The target is a Sel1 repeat protein from Gammaproteobacteria.

Target sequence: MKSWSLAERERLAQAHFVQASRDAKQNKMLSAARHFRRAALLGHKRAMYYLGMQFLQGKGVPKSAYHAFCWLTLADVFDDSSAASALKKASAQLTAREEILASRLAADRFEQICDIELGAGFQDQAFTR

Starting binder sequence: EKLELDIEELAKVSPKEGFRLLAREIFRIYGEENLHTAIKVAHLVLQAMQKQGLTAKEAYRILKEVVETDPNPVETLRRKFEEEYRRRQ

Predicted starting complex, target first:
Amino acid sequence: MKSWSLAERERLAQAHFVQASRDAKQNKMLSAARHFRRAALLGHKRAMYYLGMQFLQGKGVPKSAYHAFCWLTLADVFDDSSAASALKKASAQLTAREEILASRLAADRFEQICDIELGAGFQDQAFTR
Amino acid sequence: EKLELDIEELAKVSPKEGFRLLAREIFRIYGEENLHTAIKVAHLVLQAMQKQGLTAKEAYRILKEVVETDPNPVETLRRKFEEEYRRRQ
């Protein structure tokens, strides 16, 4: 992402969130998931929650407690108030090993969010490997 | 588990590089079994640096104080970073 201001990133995230919400109301659930994902990678905590719920329910995407756990973990990290109860539901459908793997995926997505937020972010990690 | 970063190195690098070093160390300390906590702690550090203006060195000092001694580091870090933000107002 180019060097956008924080406010510009928040506006773009909100625009994707609004489009996803419109798509969901029109039952365009795959398109909704795609826009929620774009908003979530821009740091939108409510989009993280709704994308997680789409995976938990299998709406517009294949049902996956694994991917739900990933996005709901991020929603909880970003202080979405609904995330904790939904995360319990996803956790109940996973083994302990699957939770570790989903947590690794959440860490990878967190890195992507940080890269976008920091501009050139973790792309400069050659010195930390 | 103890944080092992060189504070003089943190003072010499860009804020982006500083955050990267802090995050890697946080993930090392908590390990795979505590990744949710690690991500929360890393997110708090990111917010302190980006929204509250702390340097990596300043964030590390608070992080080290809490992570090494506090049984509930997420809530304690949230409070300490908020207190530091208020002092700067």
């Amino acid at each position: 992402m180019k060097s956008w201001s924080l406010a510009e990133r928040e506006r773009l995230a909100q625009a994707h969130f609004v489009q996803a919400s419109r798509d969901a109301k029109q039952n365009k659930m795959l398109s909704a998931a795609r826009h929620f994902r774009r908003a979530a990678l821009l740091g939108h905590k409510r989009a993280m929650y709704y994308l997680g719920m789409q995976f938990l329910q299998g709406k517009g995407v294949p049902k996956s407690a694994y991917h739900a756990f990933c996005w709901l973990t991020l929603a909880d990290v970003f202080d979405d108030s609904s995330a904790a109860s939904a995360l319990k539901k996803a956790s109940a459908q996973l083994t302990a090993r699957e939770e570790i793997l989903a947590s690794r995926l959440a860490a990878d997505r967190f890195e992507q969010i940080c890269d976008i937020e920091l501009g050139a972010g973790f792309q400069d990690q050659a010195f930390t490997r | 588990e103890k944080l092992e970063l060189d504070i003089e190195e943190l003072a010499k690098v860009s804020p982006k590089e500083g955050f990267r070093l802090l995050a890697r160390e946080i993930f090392r300390i908590y390990g795979e079994e505590n990744l949710h906590t690690a991500i929360k702690v890393a997110h708090l550090v990111l917010q302190a640096m980006q929204k509250q203006g702390l340097t990596a060195k300043e964030a590390y000092r608070i992080l080290k104080e809490v992570v090494e001694t506090d049984p509930n580091p997420v809530e304690t870090l949230r409070r300490k970073f908020e207190e530091e933000y208020r002092r700067r107002q």

All structures and binding effects here are computed predictions that only experiments could confirm.

## Candidate 1

Problem: In the binder, Leu21 on helix 2 has no steady target contact, while Ile39 on helix 3 packs against target Val77, Ala106, Ala107 and Phe110. Does predicted binding survive Leu21 to Lys and Ile39 to Val intact?

Solution: No, it is predicted to weaken greatly, so the starting sequence remains the working design. Val39 loses target Ala106, and binder His43 loses its hydrogen bond to the target's Val77 backbone. Valine may underfill this hydrophobic patch, though Lys21, still off the interface, could also contribute.

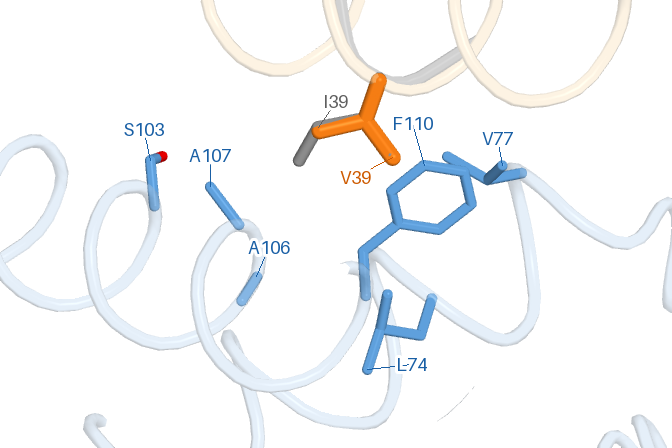
Ile39 to Val, with the old side chain gray, the new one orange, and target residues including Val77, Ala106 and Phe110 blue. Only one of the repeated predictions is pictured each time, with dashes for its possible hydrogen bonds; the description keeps to bonds found in a majority of the models.

## Candidate 2

Problem: Binder loop residue Glu32 touches target Ile100 and forms a salt bridge with Arg104. On helix 3, Leu35 meets target Ser103 and Arg104, and Lys40 pairs with target Asp76. Would Glu32 to Met, Leu35 to Val and Lys40 to Gln make predicted binding worse or better?

Solution: Far worse, the prediction says. Met32, Val35 and Gln40 touch target Arg104, Ser103 and Val77 respectively, but the salt bridges vanish. Lost charge pairing and thinner packing probably add up.

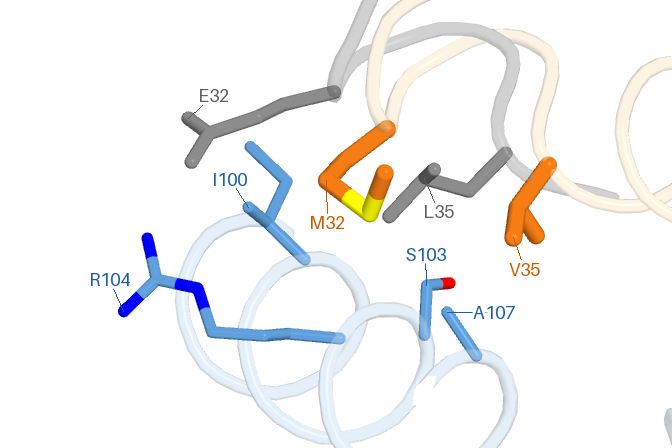
Glu32 to Met and Leu35 to Val, beside target Ile100, Ser103 and Arg104.

## Candidate 3

Problem: Binder Phe27, on helix 2, rests against target Ala107, part of the patch under binder Ile39. With Phe27 to Tyr and Ile39 to Leu, would the modelled complex be more or less stable?

Solution: More stable in the model, and this becomes the working design. Leu39 keeps isoleucine's partners, while Tyr27 only grazes target Phe110 and Glu111. Leucine's shape may fit better, or the tyrosine hydroxyl may suit the nearby glutamate; neither mutation can be credited alone.

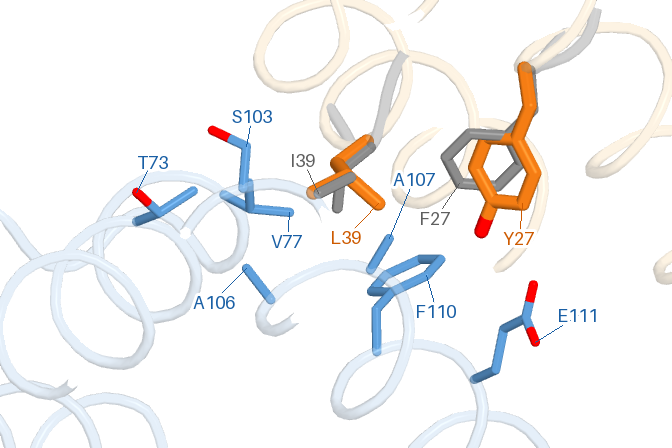
Ile39 to Leu and Phe27 to Tyr, with target Val77, Ala107, Phe110 and Glu111.

## Candidate 4

Problem: Binder Phe19 (helix 2) and Leu46 (helix 3) both touch target Leu118, and Lys40 pairs with target Asp76. What's the computed verdict on Phe19 to Leu, Lys40 to Pro and Leu46 to Ile?

Solution: Strongly unfavorable: much weaker predicted binding. The binder cannot be placed reliably, so its new contacts are unknown. Proline, which disrupts helical hydrogen bonding, is a plausible culprit.

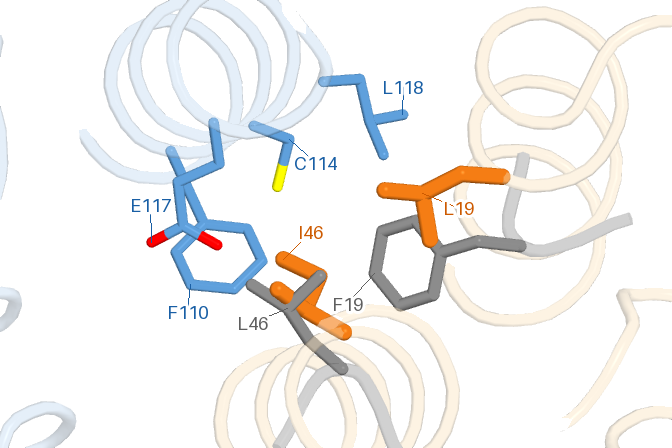
Leu46 to Ile and Phe19 to Leu, near target Cys114 and Leu118.

## Candidate 5

Problem: Binder Leu35 lies against target Ser103 and Arg104, while loop residue Gly53 has no lasting partner. Which way do Leu35 to Tyr and Gly53 to Tyr shift predicted affinity?

Solution: Downward; affinity is expected to drop. Tyr35 keeps the same neighbors, Tyr53 finds none, and binder Gln50 stops packing against target Glu117. The ring at 35 may fit awkwardly, but the contacts explain little.

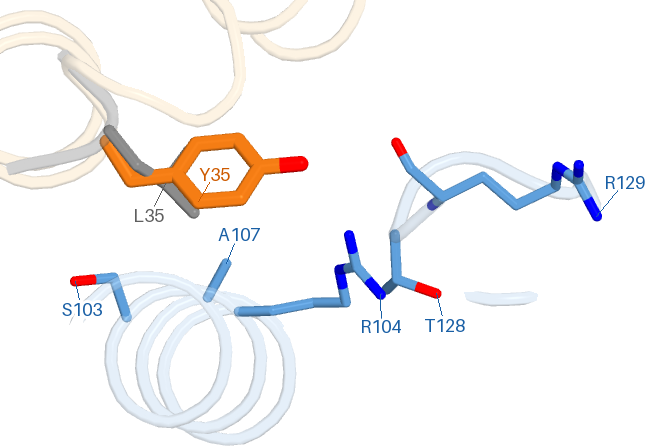
Leu35 to Tyr, beside target Ser103, Arg104 and Ala107.

## Candidate 6

Problem: Binder Glu32 and Lys40 pair with target Arg104 and Asp76 respectively. Does predicted binding survive Glu32 to Phe and Lys40 to His intact?

Solution: No, computed binding weakens sharply. Phe32 leans on target Arg104 and His40 on target Val77, without salt bridges. A nonpolar ring and a mostly neutral histidine are probably poor replacements for complementary charges.

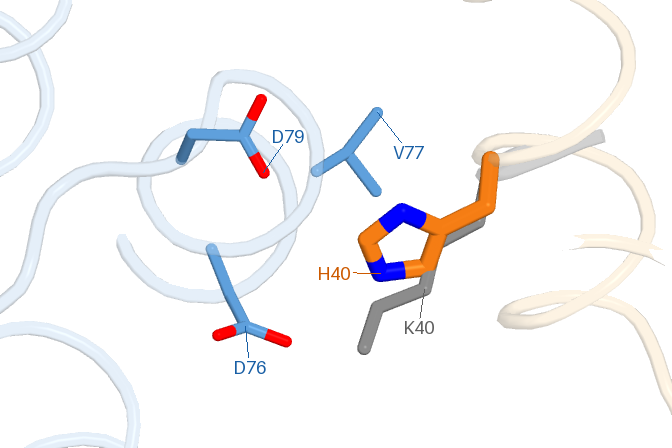
Lys40 to His, with target Asp76, Val77 and Asp79.

## Candidate 7

Problem: Binder Pro15 (helix 2) touches target Phe122, Glu32 pairs with target Arg104, and Ala42 (helix 3) meets target Phe110. Would Pro15 to Lys, Glu32 to Val and Ala42 to Asp make predicted binding worse or better?

Solution: Neither, by prediction, and the working design stays. Lys15 and Val32 merely brush target Leu118 and Arg104, while Asp42 still meets Phe110. A new salt bridge from binder Lys51 to target Glu10 may offset the one lost at 32.

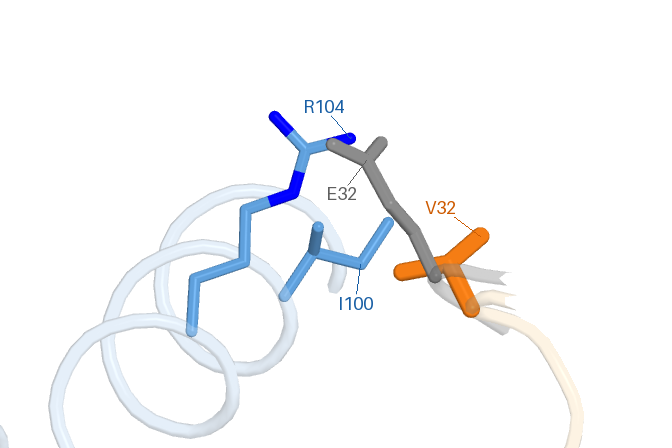
Glu32 to Val, beside target Ile100 and Arg104.

## Candidate 8

Problem: Binder Pro15 rests on target Phe122, and Arg78, on helix 5, forms a salt bridge with target Asp79. If Pro15 to Trp and Arg78 to Lys went in, would the modelled complex be more or less stable?

Solution: About equally stable as modelled, so neither is kept. Trp15 spreads over target Leu118, Phe122, Gln125 and Phe127, adding a backbone hydrogen bond with Gln125. However, Lys78 hardly reaches target Asp79 and binder Leu46 leaves target Leu118, so gains and losses may cancel.

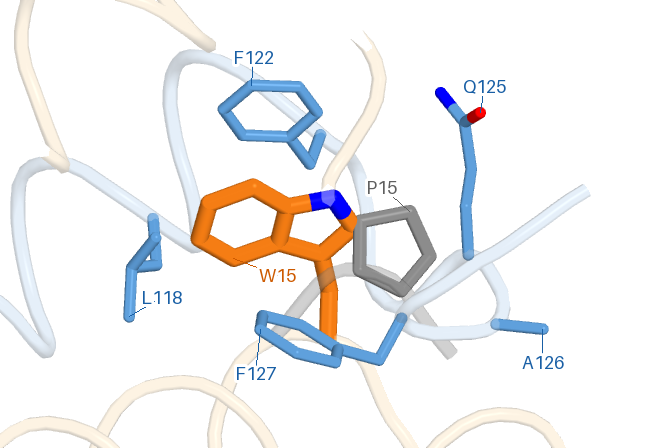
Pro15 to Trp, among target Leu118, Phe122, Gln125 and Phe127.

## Candidate 9

Problem: On binder helix 2, Phe19 covers target Cys114 and Leu118, and Arg20 pairs with target Asp115. Binder Leu39 fills the hydrophobic patch. What's the computed verdict on Phe19 to Tyr, Arg20 to His and Leu39 to Val?

Solution: Unfavorable: weaker predicted binding. Tyr19 keeps the same partners, but His20 offers only a hydrogen bond in place of the salt bridge. Val39 again misses target Ala106, suggesting that valine is too short.

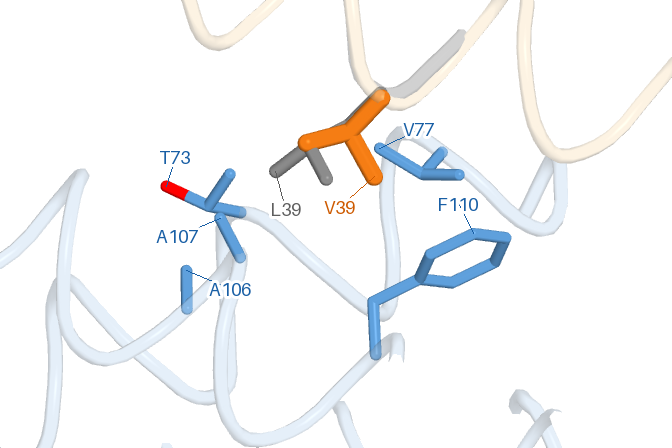
Leu39 to Val, facing target Val77, Ala106, Ala107 and Phe110.

## Candidate 10

Problem: Along binder helix 3, Leu35 touches target Ser103 and Arg104, Leu39 occupies the hydrophobic patch, and Gln50 hydrogen-bonds to the target's Glu117 backbone. Which way do Leu35 to Met, Leu39 to Met and Gln50 to Tyr move predicted affinity?

Solution: Downward; computed affinity falls. Met39 keeps the patch, Met35 shifts to target Ala107, and Tyr50 trades the hydrogen bond for packing against target Leu118. Flexible methionines may cost more to hold in place than leucines.

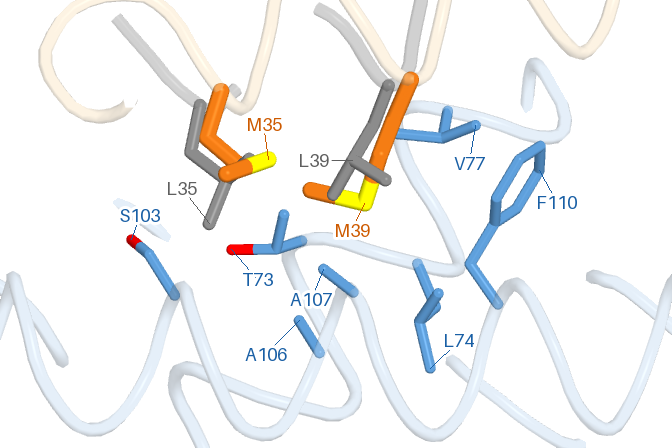
Leu39 to Met and Leu35 to Met, with target Val77, Ser103, Ala107 and Phe110.

## Candidate 11

Problem: Binder Lys40 and Arg78 form salt bridges with target Asp76 and Asp79. Does predicted binding survive Lys40 to Gln and Arg78 to Val intact?

Solution: No, it is predicted to weaken. Gln40 retains only target Val77, and Val78 has no steady partner. This acidic stretch of the target probably prefers positive side chains opposite it.

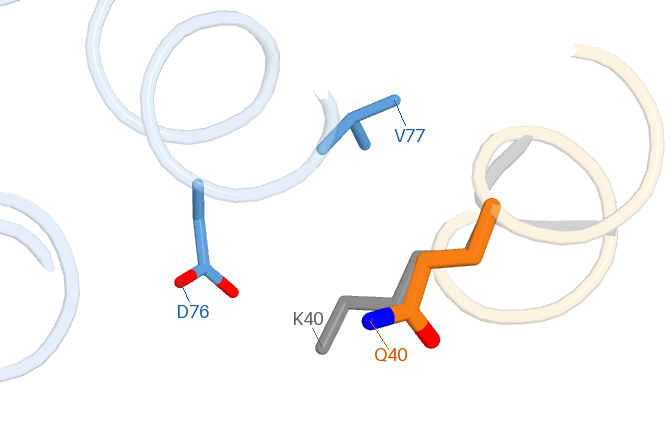
Lys40 to Gln, beside target Asp76 and Val77.

## Candidate 12

Problem: Binder Leu39 sits against target Val77, Ala106, Ala107 and Phe110, and Leu46 against target Leu118. Would Leu39 to Tyr and Leu46 to Tyr make predicted binding worse or better?

Solution: Far worse, as computed, with no trustworthy bound arrangement to inspect. Tyrosine may be too bulky for the space at 39, although its effect cannot be separated from that at 46.

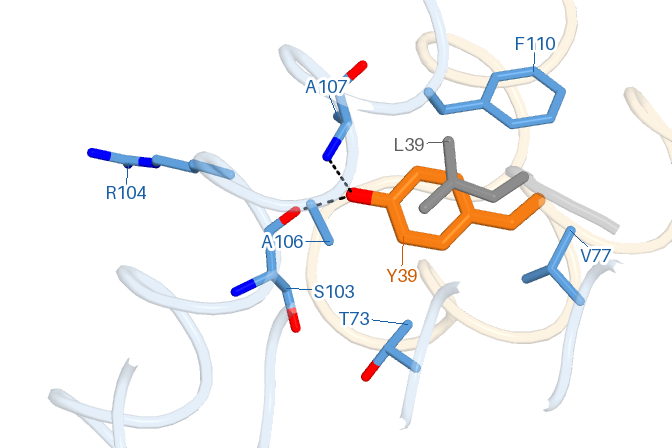
Leu39 to Tyr, with target Val77, Ala106, Ala107 and Phe110.

## Candidate 13

Problem: Binder Leu35 meets target Ser103 and Arg104, Leu39 covers the hydrophobic patch, and loop residue Leu54 lacks a steady partner. With Leu35 to Ala, Leu39 to His and Leu54 to Gly, would the modelled complex be more or less stable?

Solution: Much less stable in the model. Ala35 scarcely reaches target Ser103, and His39 keeps only target Val77 and Ala107. Shrinking one leucine and making its neighbor polar likely erodes the hydrophobic center of the interface.

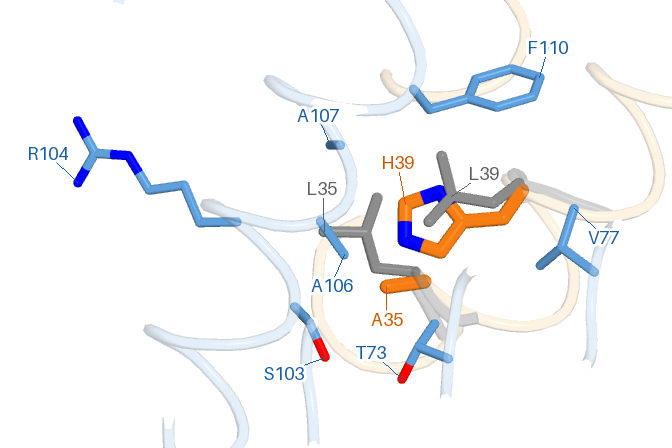
Leu39 to His and Leu35 to Ala, near target Val77, Ser103 and Ala107.

## Candidate 14

Problem: Binder Arg20 and Glu32 pair with target Asp115 and Arg104, while Leu39 holds the hydrophobic patch. What's the computed verdict on Arg20 to Gln, Glu32 to Arg and Leu39 to Val?

Solution: Very unfavorable: far weaker predicted binding, with the binder's placement uncertain. Arg32 may repel target Arg104, compounding the lost charge at 20 and the shorter side chain at 39.

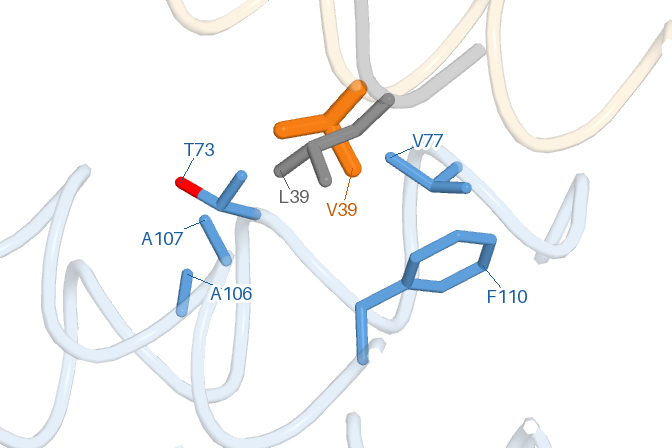
Leu39 to Val, with target Thr73, Val77, Ala106 and Phe110.

## Candidate 15

Problem: Binder Tyr27 grazes target Phe110 and Glu111, and Glu32 contacts target Ile100 and Arg104. In which direction do Tyr27 to Asn and Glu32 to Trp shift predicted affinity?

Solution: Downward; affinity is expected to fall. Asn27 loses steady contact, Trp32 lies against target Arg104 without a salt bridge, and binder Leu39 slips off target Ala106. Losing either the ring or the charge could be responsible.

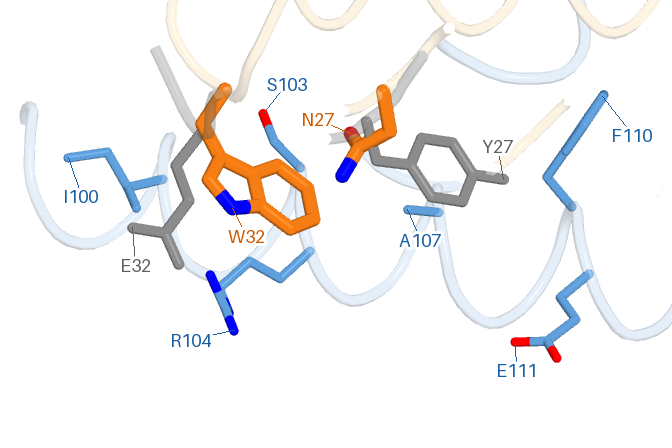
Glu32 to Trp and Tyr27 to Asn, with target Ile100, Arg104, Phe110 and Glu111.

## Candidate 16

Problem: Late in binder helix 3, Leu46 touches target Leu118, Gln50 hydrogen-bonds to the target's Glu117 backbone, and Lys51 has no steady partner. Does predicted binding survive Leu46 to Lys, Gln50 to Leu and Lys51 to Arg intact?

Solution: Yes, and it is predicted to improve, making this the working design. Lys46 touches target Cys114 and forms a salt bridge with Glu117. Leu50 covers target Glu117, Leu118 and Phe122. Arg51 reaches target Leu6 and pairs with Glu10 and Glu117. Together, the added charge pairing and packing apparently outweigh Arg51's closeness to the like-charged target Arg9 and the loss of binder His43's hydrogen bond.

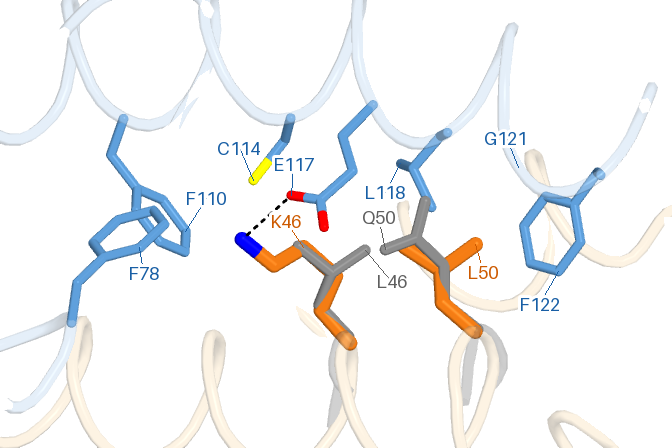
Gln50 to Leu and Leu46 to Lys, among target Cys114, Glu117, Leu118 and Phe122.

## Candidate 17

Problem: Binder Glu32 pairs with target Arg104, and His43, on helix 3, touches target Val77, Phe78 and Phe110. Would Glu32 to Asp and His43 to Asn make predicted binding worse or better?

Solution: Neither, as computed, and the working design stands. Asp32 preserves the salt bridge and touches target Ile100. Asn43 gives up target Phe78 but hydrogen-bonds to the Val77 backbone, plausibly an even trade.

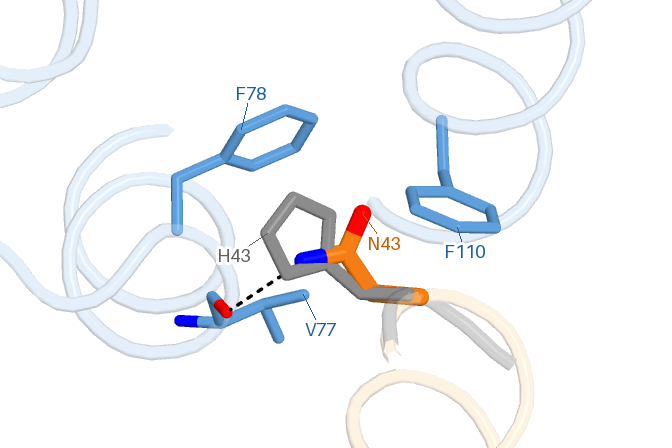
His43 to Asn, beside target Val77, Phe78 and Phe110.

## Candidate 18

Problem: Binder Lys40 pairs with target Asp76 and touches Val77, while Ala42 meets target Phe110. If Lys40 to Arg and Ala42 to Ile went in, would the modelled complex be more or less stable?

Solution: About equally stable by prediction, so neither is adopted. Ile42 still meets target Phe110, and Arg40 keeps Val77 but loses the salt bridge. A positive charge nearby may suffice, or the larger Ile42 may compensate.

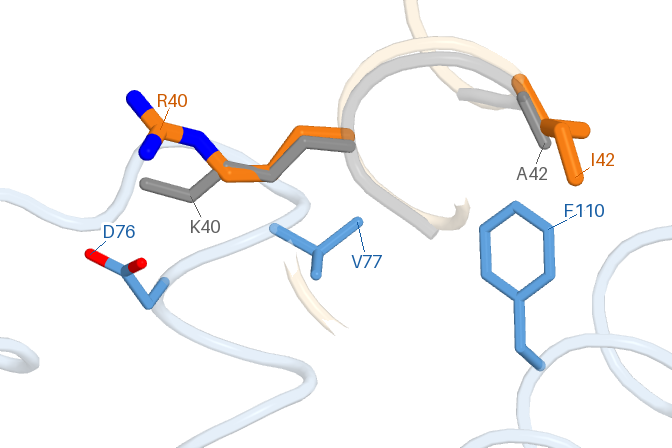
Lys40 to Arg and Ala42 to Ile, with target Asp76, Val77 and Phe110.

## Candidate 19

Problem: Binder Leu39 fills the hydrophobic patch, Lys46 pairs with target Glu117, and Arg51 with target Glu10 and Glu117. What's the computed verdict on Leu39 to Ile, Lys46 to His and Arg51 to Asn?

Solution: Strongly unfavorable: much weaker predicted binding. Ile39 keeps the same neighbors, His46 touches target Cys114, Glu117 and Leu118 without charge pairing, and Asn51 disengages. Binder Tyr27 also loses a hydrogen bond to target Glu111. The missing salt bridges probably matter, though isoleucine's shape may contribute.

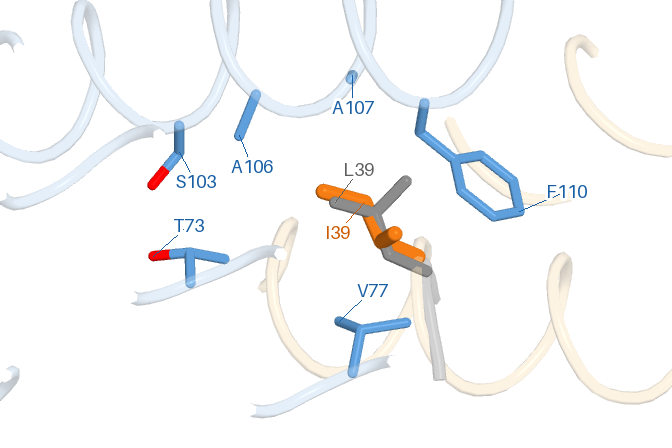
Leu39 to Ile, facing target Val77, Ala106, Ala107 and Phe110.

## The resulting design

The best design is candidate 16, which carries Phe27 to Tyr, Ile39 to Leu, Leu46 to Lys, Gln50 to Leu and Lys51 to Arg. It is predicted to bind far better than the start, with a confidently modelled interface.

Final binder sequence: EKLELDIEELAKVSPKEGFRLLAREIYRIYGEENLHTALKVAHLVKQAMLRQGLTAKEAYRILKEVVETDPNPVETLRRKFEEEYRRRQ

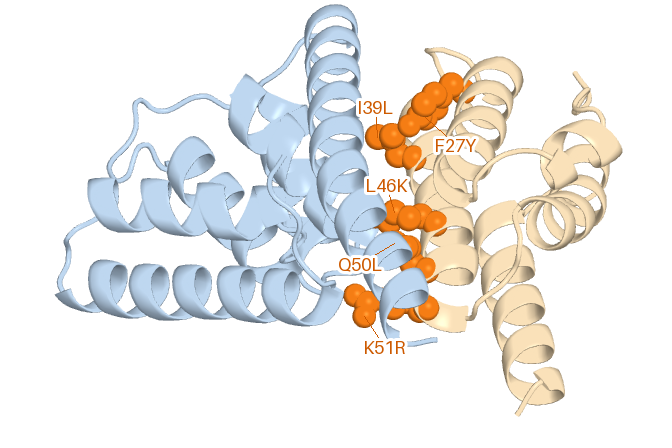
The whole final complex, with the target pale blue, the binder pale orange and side chains that differ from the start as orange spheres.

The predictions favor an interface carried mainly by binder helix 3. At its center they favor leucine at 39, against target Val77, Ala106, Ala107 and Phe110, with another leucine at 35. Binder Phe19 and Leu50 cover the hydrophobic area around target Leu118, while binder Tyr27 and His36 hydrogen-bond to target Glu111 and Asp76.

Around this packing, they favor complementary charges: an acid at binder position 32 for target Arg104, and positive side chains at 20 for target Asp115, at 40 and 78 for target Asp76 and Asp79, and at 46 and 51 for the target's Glu117 and Glu10 region. Binder positions 15, 42 and 43 appear more tolerant.

Because the mutations come in groups, each individual preference is an inference. With that caution, the predictions favor avoiding short, polar or aromatic side chains at 39, replacements for Leu35, proline within helix 3, and the removal of several complementary charges at once.